Client: The target is a hemerythrin-like domain-containing protein from Sphingomonadaceae: MDLDELRRQHAAIGLTARALEQAVSETYQPDGVARLRWQLARQLMTHVAFEDRIFYPTLKRSAEARTRDRATMLERELGALGDRFKAYMTDWSDARIRREWPAFCAETRPILNMLMDRIGQEDRLFDTLAHDRTIRHGTTARSA

The starting design is a 64-residue minibinder: MRRRRRRLNFDKLESDDFEVFYSIIRKKVDPQFEKIESGGGEPDFSSFSEDEFDDALEEYLKSQ

Modelled complex:
């Protein structure tokens, strides 16, 4: 499992999320808000799809019960985040964003905070998994 | 080869388009999931290019 690729996806999502966070700190709607929103949607939904279909199912097959239990819980929380982001994308048309800029900003900020907090949690999980592999790696005989 | 005109595709997206938007992403993931389920190897996360996604999205928007 290539955790470094997942970390790179986290970094890319973080950059786009921070750019959108800066945009929604403006009194007036700046240019490029729609582009940032759909760029974030592409990055996030691609990342979520890999985690939901590949990463967490792999952890749920771990021989260690603690790892399986953590994966089950985190996968459920990921589904809730995905649903929240979908509702957010469908609730806010470009026309509504222009009419209701302060309300759009107020709804966007909590979503970005949840997203960045989730990325931090997953980066810490990746650190734990990499550490456990390092401890156990030295005697693994996997010739076949 | 990236052109400013691709920005107009994002301008045409509406709330109903999100399900198709996500389905395009999922179609890129499903073959790798089947490979992993069969025990066949590591997923290739680098196979998701923005150009391929943009092309699929453009085809959808043209068909509307």
């Amino acid at each position: 499992m290539d955790l470094d690729e997942l970390r790179r996806q986290h970094a890319a999502i973080g950059l786009t999320a921070r750019a959108l966070e800066q945009a929604v700190s403006e009194t007036y709607q700046p240019d490029g808000v729609a582009r940032l929103r759909w760029q974030l949607a592409r990055q996030l939904m691609t990342h979520v799809a890999f985690e939901d279909r590949i990463f967490y199912p792999t952890l749920k097959r771990s021989a260690e019960a603690r790892t399986r239990d953590r994966a089950t819980m985190l996968e459920r929380e990921l589904g809730a985040l995905g649903d929240r982001f979908k509702a957010y994308m469908t609730d806010w048309s470009d026309a509504r964003i222009r009419r209701e800029w302060p309300a759009f900003c107020a709804e966007t900020r909590p979503i970005l905070n949840m997203l960045m907090d989730r990325i931090g949690q997953e980066d810490r999980l990746f650190d734990t998994l990499a550490h456990d592999r390092t401890i156990r790696h030295g005697t693994t005989a996997r010739s076949a | 080869m990236r052109r400013r005109r691709r920005r107009l595709n994002f301008d045409k997206l509406e709330s109903d388009d999100f399900e198709v938007f996500y389905s395009i992403i999922r179609k890129k993931v499903d073959p790798q999931f089947e490979k992993i389920e069969s025990g066949g190897g590591e997923p290739d996360f680098s196979s998701f290019s923005e150009d391929e996604f943009d092309d699929a999205l453009e085809e959808y928007l043209k068909s509307q």

Where do they meet?

Consultant: On a mostly helical surface. The binder's first helix runs from target Trp38 and Met45 to Phe50, Arg53 and Ile54. Its loops add hydrophobic contacts, and its second helix faces target Arg42. All structures and binding effects here are computed and would need confirming by experiment.

Client: With that as our reference, is editing binder phenylalanine 21 to methionine expected to hurt binding? The ring rests against target Trp38, Ala41 and Arg42.

Consultant: Yes, it's predicted to hurt, and the candidate has no reliable placement. A flexible chain probably replaces the flat ring poorly.

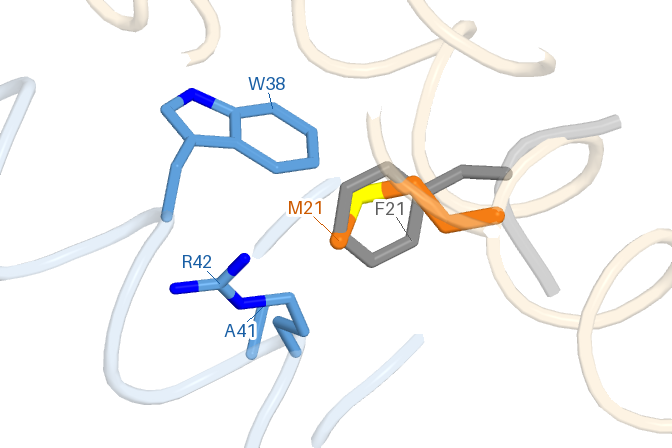
Phenylalanine 21 to methionine, with the old side chain gray, the new one orange, and target Trp38, Ala41 and Arg42 blue. Dashes in these pictures mark polar contacts in a single prediction; a bond that most other predictions lack is treated as absent in the text.

Client: Binder Glu14, in a loop, only grazes target Trp38. Is predicted binding worse or better with glutamate 14 to aspartate?

Consultant: Better, so this becomes the reference. Asp14 meets target Ser93 and Asp94 and hydrogen-bonds to the latter's backbone. The shorter reach seems to suit that bond, despite the neighboring negative charge.

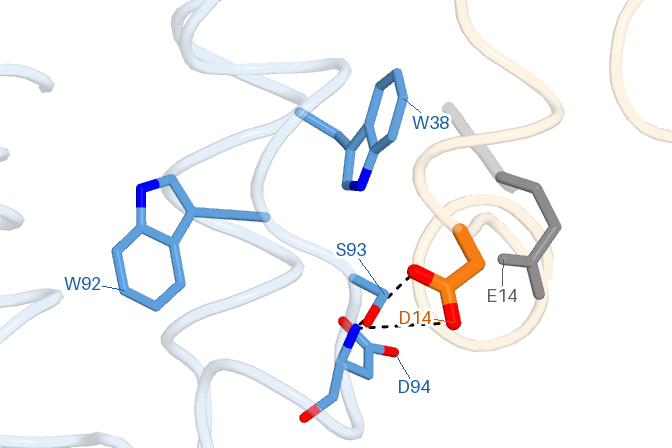
Glutamate 14 to aspartate, with target Trp38, Trp92, Ser93 and Asp94.

Client: Binder Leu13 touches target Trp38, and Phe33 covers target Phe50, Arg53 and Ile54. Does leucine 13 to alanine with phenylalanine 33 to threonine raise, lower or preserve modelled binding?

Consultant: It lowers it sharply, leaving no trustworthy pose. Both edits remove hydrophobic bulk, a likely cause, but their effects can't be separated.

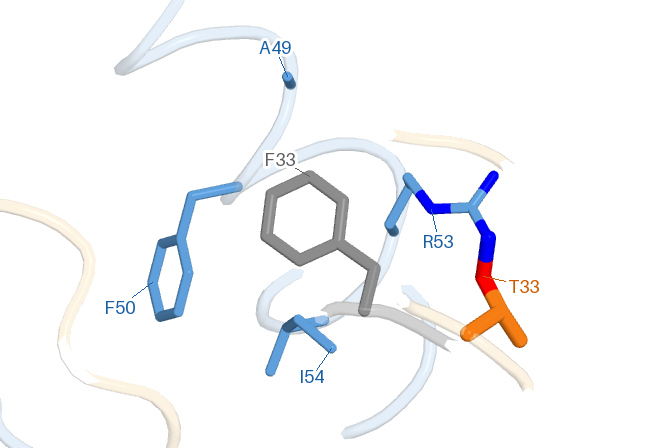
Phenylalanine 33 to threonine, with target Ala49, Phe50, Arg53 and Ile54.

Client: Take phenylalanine 18 to methionine, valine 29 to leucine and phenylalanine 48 to asparagine. On the target, the first position touches Trp38, Met45, Lys86, Met89 and Thr90, the second Ala49, the third Thr46. Can this candidate out-bind the reference?

Consultant: No, it's predicted to fall short, and its placement is uncertain. Losing two interface rings may be why, though no single edit can be blamed.

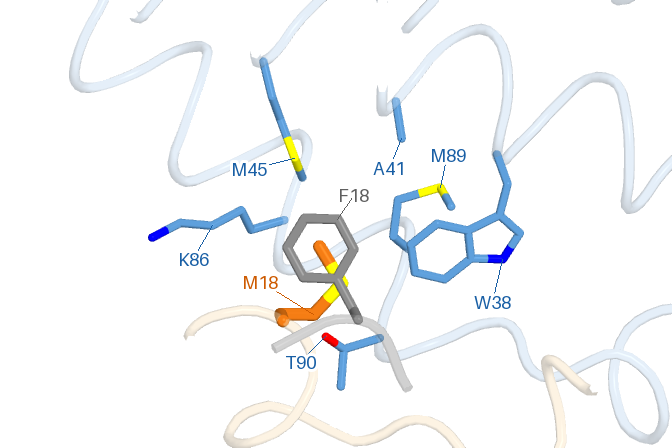
Phenylalanine 18 to methionine, with target Trp38, Met45, Lys86, Met89 and Thr90.

Client: Binder loop residue Phe45 lies against target Glu5 and Phe50. Does phenylalanine 45 to tyrosine reduce computed affinity?

Consultant: No, it leaves it about as is, and the reference stays. Tyrosine also reaches target Asp2 and Leu6, with no evident benefit.

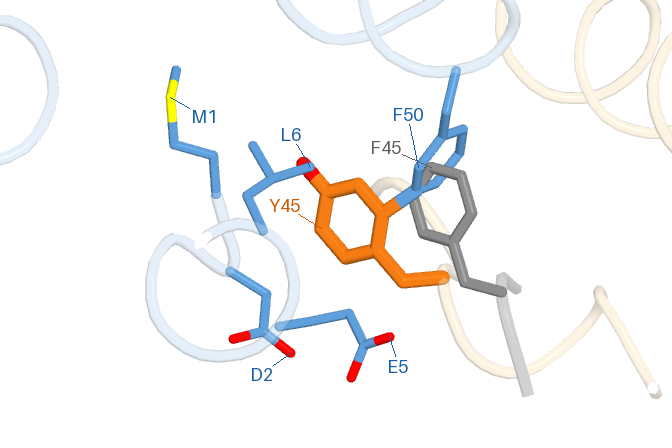
Phenylalanine 45 to tyrosine near target Asp2, Glu5, Leu6 and Phe50, with the old binder laid onto the new pose.

Client: Would swapping the reference for a candidate with phenylalanine 21 to histidine improve our hit? That's the ring against target Trp38, Ala41 and Arg42.

Consultant: No, a large setback is predicted, with no dependable pose. Histidine is aromatic, but probably too small and polar for this spot.

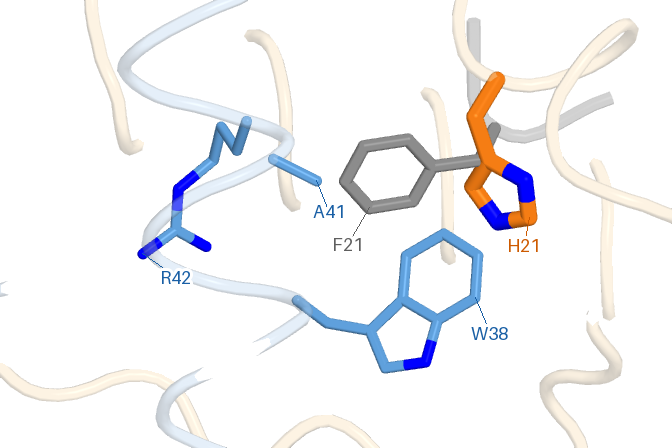
Phenylalanine 21 to histidine, with target Trp38, Ala41 and Arg42.

Client: In the binder's second helix, Phe53 leans on target Arg42. Would phenylalanine 53 to glutamine hurt how it sticks?

Consultant: No, it's actually predicted to help, and it carries forward. Glutamine hydrogen-bonds to target Arg42 and Thr46, which may suit these polar neighbors better than a bulky ring. Other contacts shift too, with binder Ile25 trading target Thr46 for Arg42.

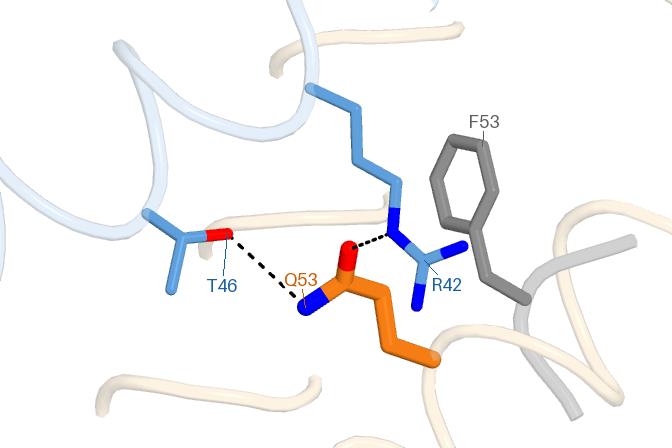
Phenylalanine 53 to glutamine, with target Arg42 and Thr46.

Client: Is modelled binding worse or better with glycine 41 to glutamate plus glutamine 53 to valine? Binder Gly41 has no lasting contact, while Gln53 makes those hydrogen bonds.

Consultant: Better, and both edits join the reference. Neither new residue holds a target contact, and binder Ile25 loses some packing, so the contacts don't explain the gain. Those hydrogen bonds appear dispensable.

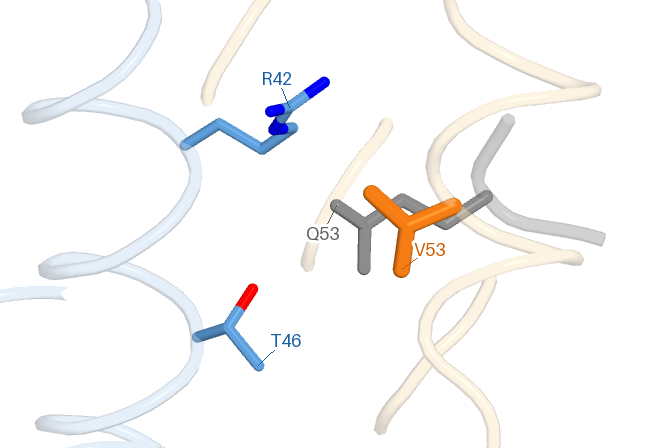
Glutamine 53 to valine, with target Arg42 and Thr46.

Client: Binder Glu37 forms a salt bridge with target Arg53 and touches Ile54; binder Gly39 has no steady partner. What do glutamate 37 to lysine and glycine 39 to lysine do to predicted binding?

Consultant: They roughly preserve it, so the reference stands. Lys37 still touches target Ile54 but puts a positive charge near Arg53. That salt bridge may contribute little.

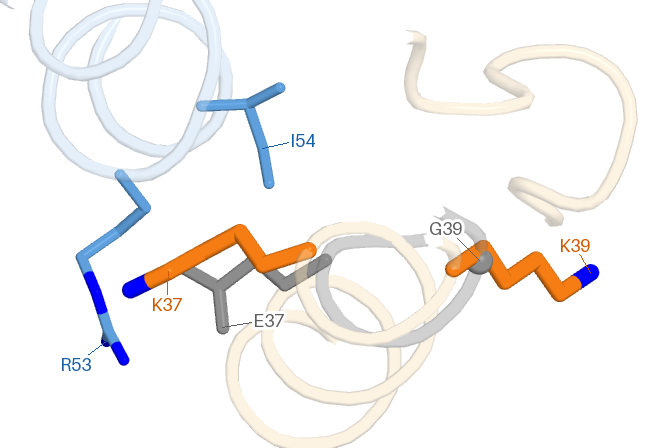
Glutamate 37 to lysine and glycine 39 to lysine, with target Arg53 and Ile54.

Client: Can leucine 13 to glutamate, phenylalanine 33 to tyrosine and glutamate 42 to isoleucine together beat the reference? The leucine touches target Trp38, the ring spans target Ala49, Phe50, Arg53 and Ile54, and the glutamate hydrogen-bonds to target Met1's backbone.

Consultant: No, the candidate is predicted to fall far short and can't be placed reliably. Added polarity at hydrophobic contacts could be responsible, as could losing the hydrogen bond.

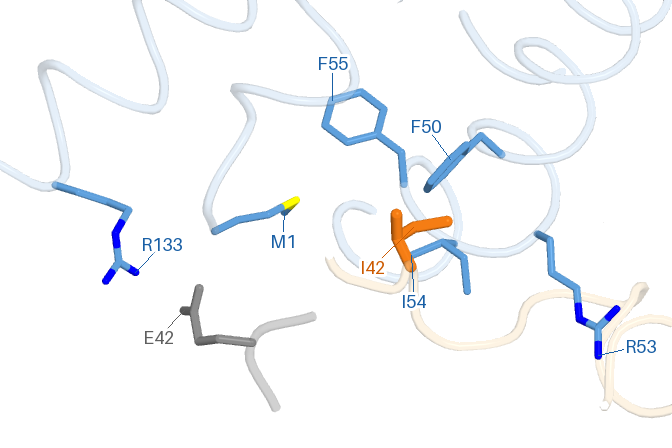
Glutamate 42 to isoleucine, laid onto the earlier design's pose, with target Met1, Phe50, Arg53 and Ile54.

Client: Does combining glutamate 19 to glycine, glutamate 37 to lysine and phenylalanine 45 to leucine reduce expected affinity? Binder Glu19 has no stable contact, Glu37 meets target Arg53 and Ile54, and Phe45 now touches target Met1, Glu5, Phe50 and Ile54.

Consultant: No, it raises it, giving a new reference. Leu45 keeps target Met1 and Phe50, Lys37 again gives up the salt bridge, and Gly19 gains no partner. The lysine was part of a tie earlier, which hints at the other edits, but the contacts offer no clear reason.

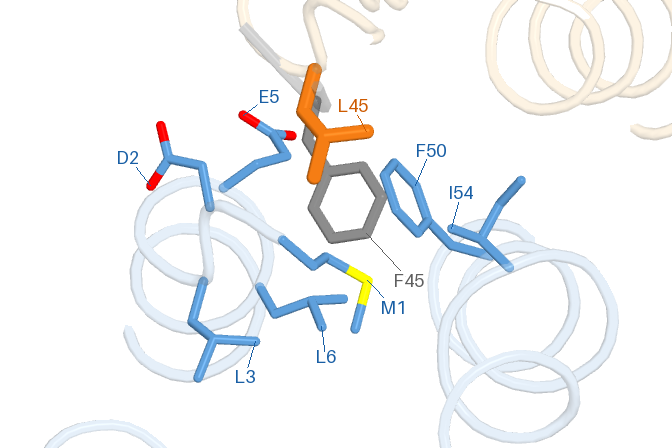
Phenylalanine 45 to leucine, with target Met1, Glu5, Phe50 and Ile54.

Client: Binder Gln32 has no persistent target contact in this reference. Would glutamine 32 to phenylalanine be an improvement?

Consultant: No, a predicted setback. The ring only brushes target Phe50. Binder Ile25 and Val29 gain contacts while Phe33, Ile36 and Lys37 lose some, suggesting the helix settles less favorably.

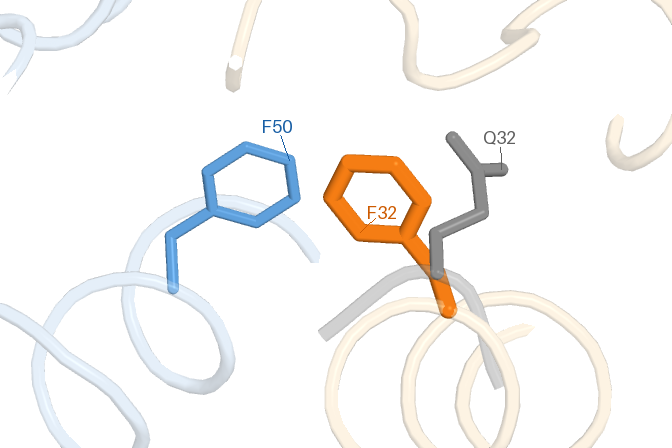
Glutamine 32 to phenylalanine, with target Phe50.

Client: Binder Asp54 forms a salt bridge with target Arg42. Would aspartate 54 to glutamine hurt binding?

Consultant: Yes, it's predicted to hurt badly, and no convincing pose emerges. Neutral glutamine can't form the salt bridge, so the charge probably matters here.

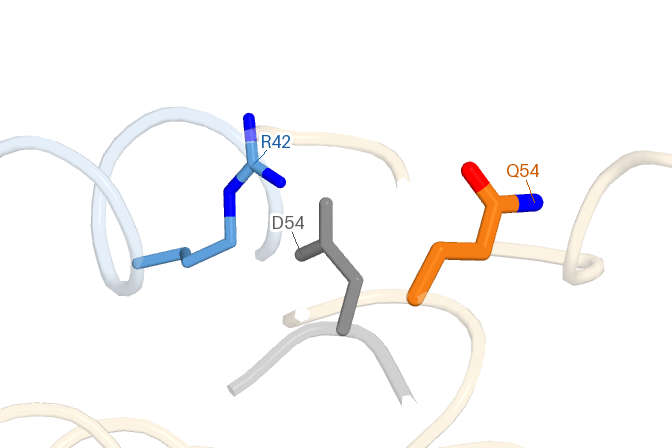
Aspartate 54 to glutamine, laid onto the earlier design's pose, with target Arg42.

Client: Binder Glu50 pairs with the same arginine. Is computed binding worse or better with glutamate 50 to aspartate?

Consultant: Neither; it's about unchanged, and we keep the reference. Aspartate retains the salt bridge, adding packing and a backbone hydrogen bond with target Arg42. Either acid seems to serve.

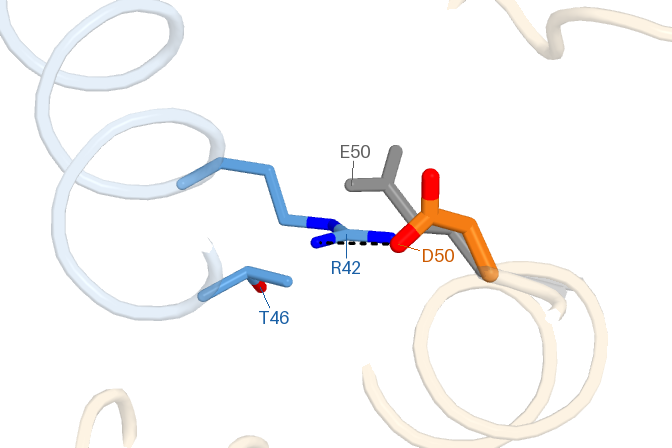
Glutamate 50 to aspartate, with target Arg42 and Thr46.

Client: Binder Phe21 still sits against target Trp38, Ala41 and Arg42. Does phenylalanine 21 to tyrosine raise, lower or preserve predicted binding?

Consultant: It lowers it greatly, with no credible placement. The added hydroxyl may be crowded or buried without a partner. Alongside methionine and histidine, this suggests a close fit for a nonpolar ring.

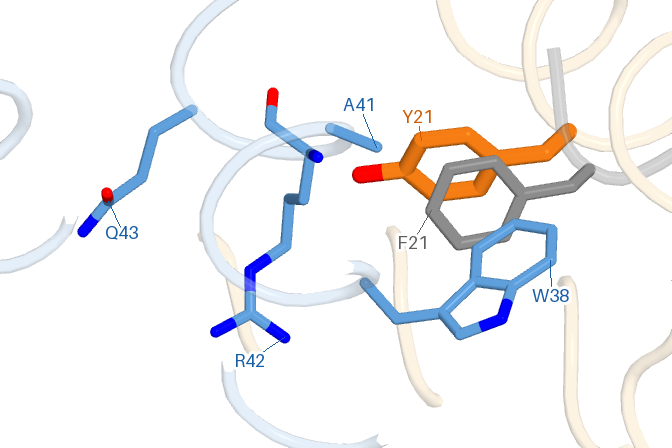
Phenylalanine 21 to tyrosine, with target Trp38, Ala41, Arg42 and Gln43.

Client: Can phenylalanine 10 to leucine, lysine 28 to leucine and glutamine 32 to phenylalanine out-bind the reference? Of these, only Phe10 steadily touches the target, at Arg35, Trp38 and Gln39.

Consultant: No, the candidate is expected to fall short. Leu10 keeps only target Trp38, Leu28 finds no partner, and Phe32 skims target Phe50. The position 32 edit was unfavorable alone and may account for this.

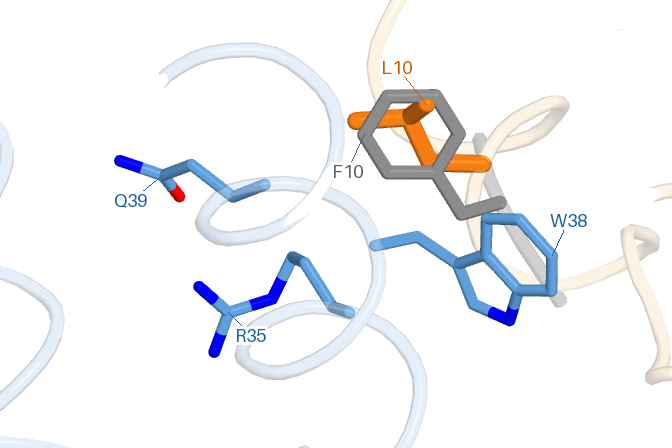
Phenylalanine 10 to leucine, with target Arg35, Trp38 and Gln39.

Client: Does phenylalanine 10 to leucine reduce modelled affinity when joined by serine 38 to lysine and leucine 57 to methionine? Binder Phe10 has those same partners, Ser38 has no steady one, and Leu57 rests on target Arg42.

Consultant: Yes, it reduces it substantially. Leu10 keeps the ring's partners this time and Lys38 gains none, but Met57 loses target Arg42, and binder Phe33 loses target Ala49 and Phe50. That lost packing is a plausible cause, though no edit is isolated.

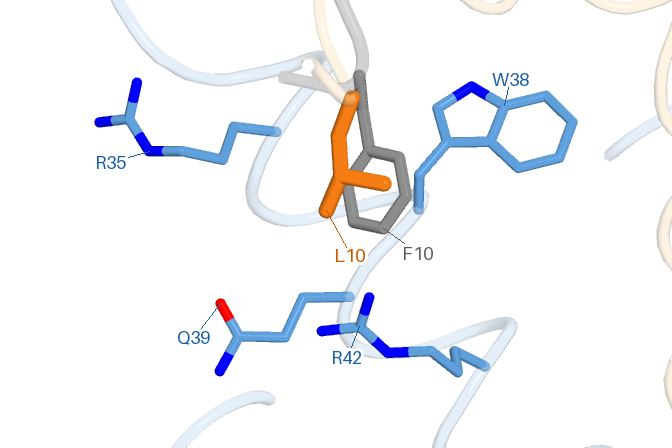
Phenylalanine 10 to leucine, with target Arg35, Trp38, Gln39 and Arg42.

Client: Binder Lys62 makes no regular contact with the target. Would lysine 62 to glutamate improve our hit?

Consultant: No, it's predicted to be a lateral change and isn't kept. Glu62 also stays off the interface, likely explaining the tie, although binder Glu42 gains a hydrogen bond to target Met1's backbone.

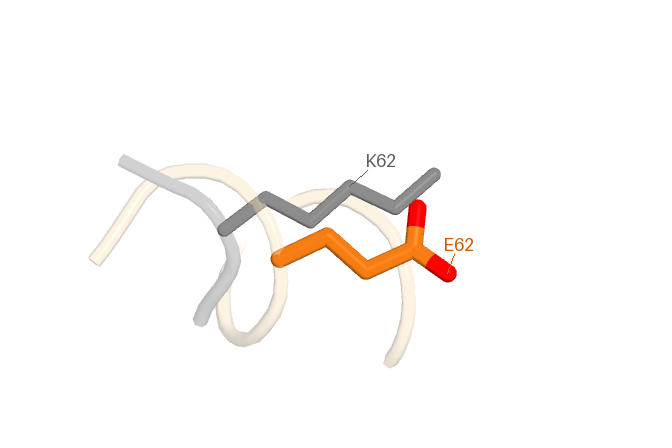
Lysine 62 to glutamate, with no target residue close enough to draw.

Client: Would leucine 57 to lysine hurt binding, given the leucine's contact with target Arg42?

Consultant: Yes, a large loss is predicted, with the pose left uncertain. Lysine probably replaces useful nonpolar packing with a charge that repels the arginine.

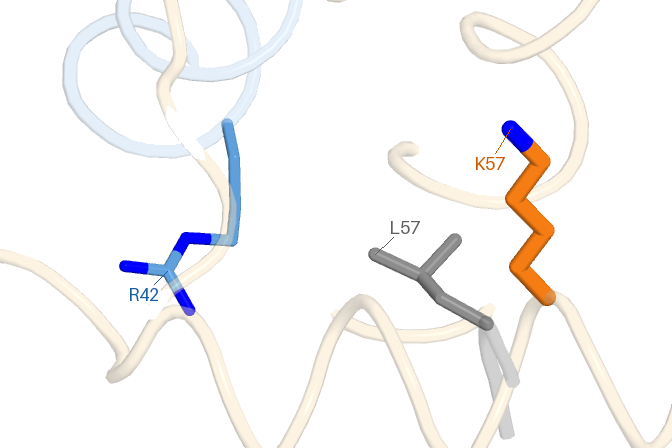
Leucine 57 to lysine, laid onto the earlier design's pose, with target Arg42.

Client: Which design comes out best overall?

Consultant: The current reference, with a confidently modelled interface and far better predicted binding than the start. It carries glutamate 14 to aspartate, glutamate 19 to glycine, glutamate 37 to lysine, glycine 41 to glutamate, phenylalanine 45 to leucine and, by way of glutamine, phenylalanine 53 to valine.

Its sequence is: MRRRRRRLNFDKLDSDDFGVFYSIIRKKVDPQFEKIKSGGEEPDLSSFSEDEVDDALEEYLKSQ

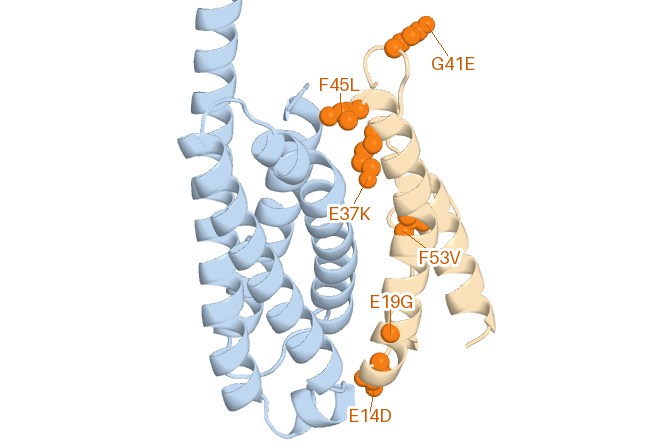
The whole final complex, with the target pale blue, the binder pale orange and side chains that differ from the start as orange spheres.

Client: So what does this target want from a binder?

Consultant: The predictions favor surrounding target Arg42 with acids and nonpolar packing: binder Asp54, either acid at 50, Leu57 and Phe21. They also favor aspartate at 14, against the backbone of target Asp94, and something smaller than phenylalanine at 53. Binder Leu13 and Phe18 cover target Trp38, while Phe33 and Phe48 cover target Phe50. Keeping these large and hydrophobic looks preferable, though that evidence comes from combined edits. Position 45 appears more tolerant.

The predictions argue against methionine, histidine or tyrosine at 21, phenylalanine at 32, removing the charge at 54, and placing a positive charge at 57.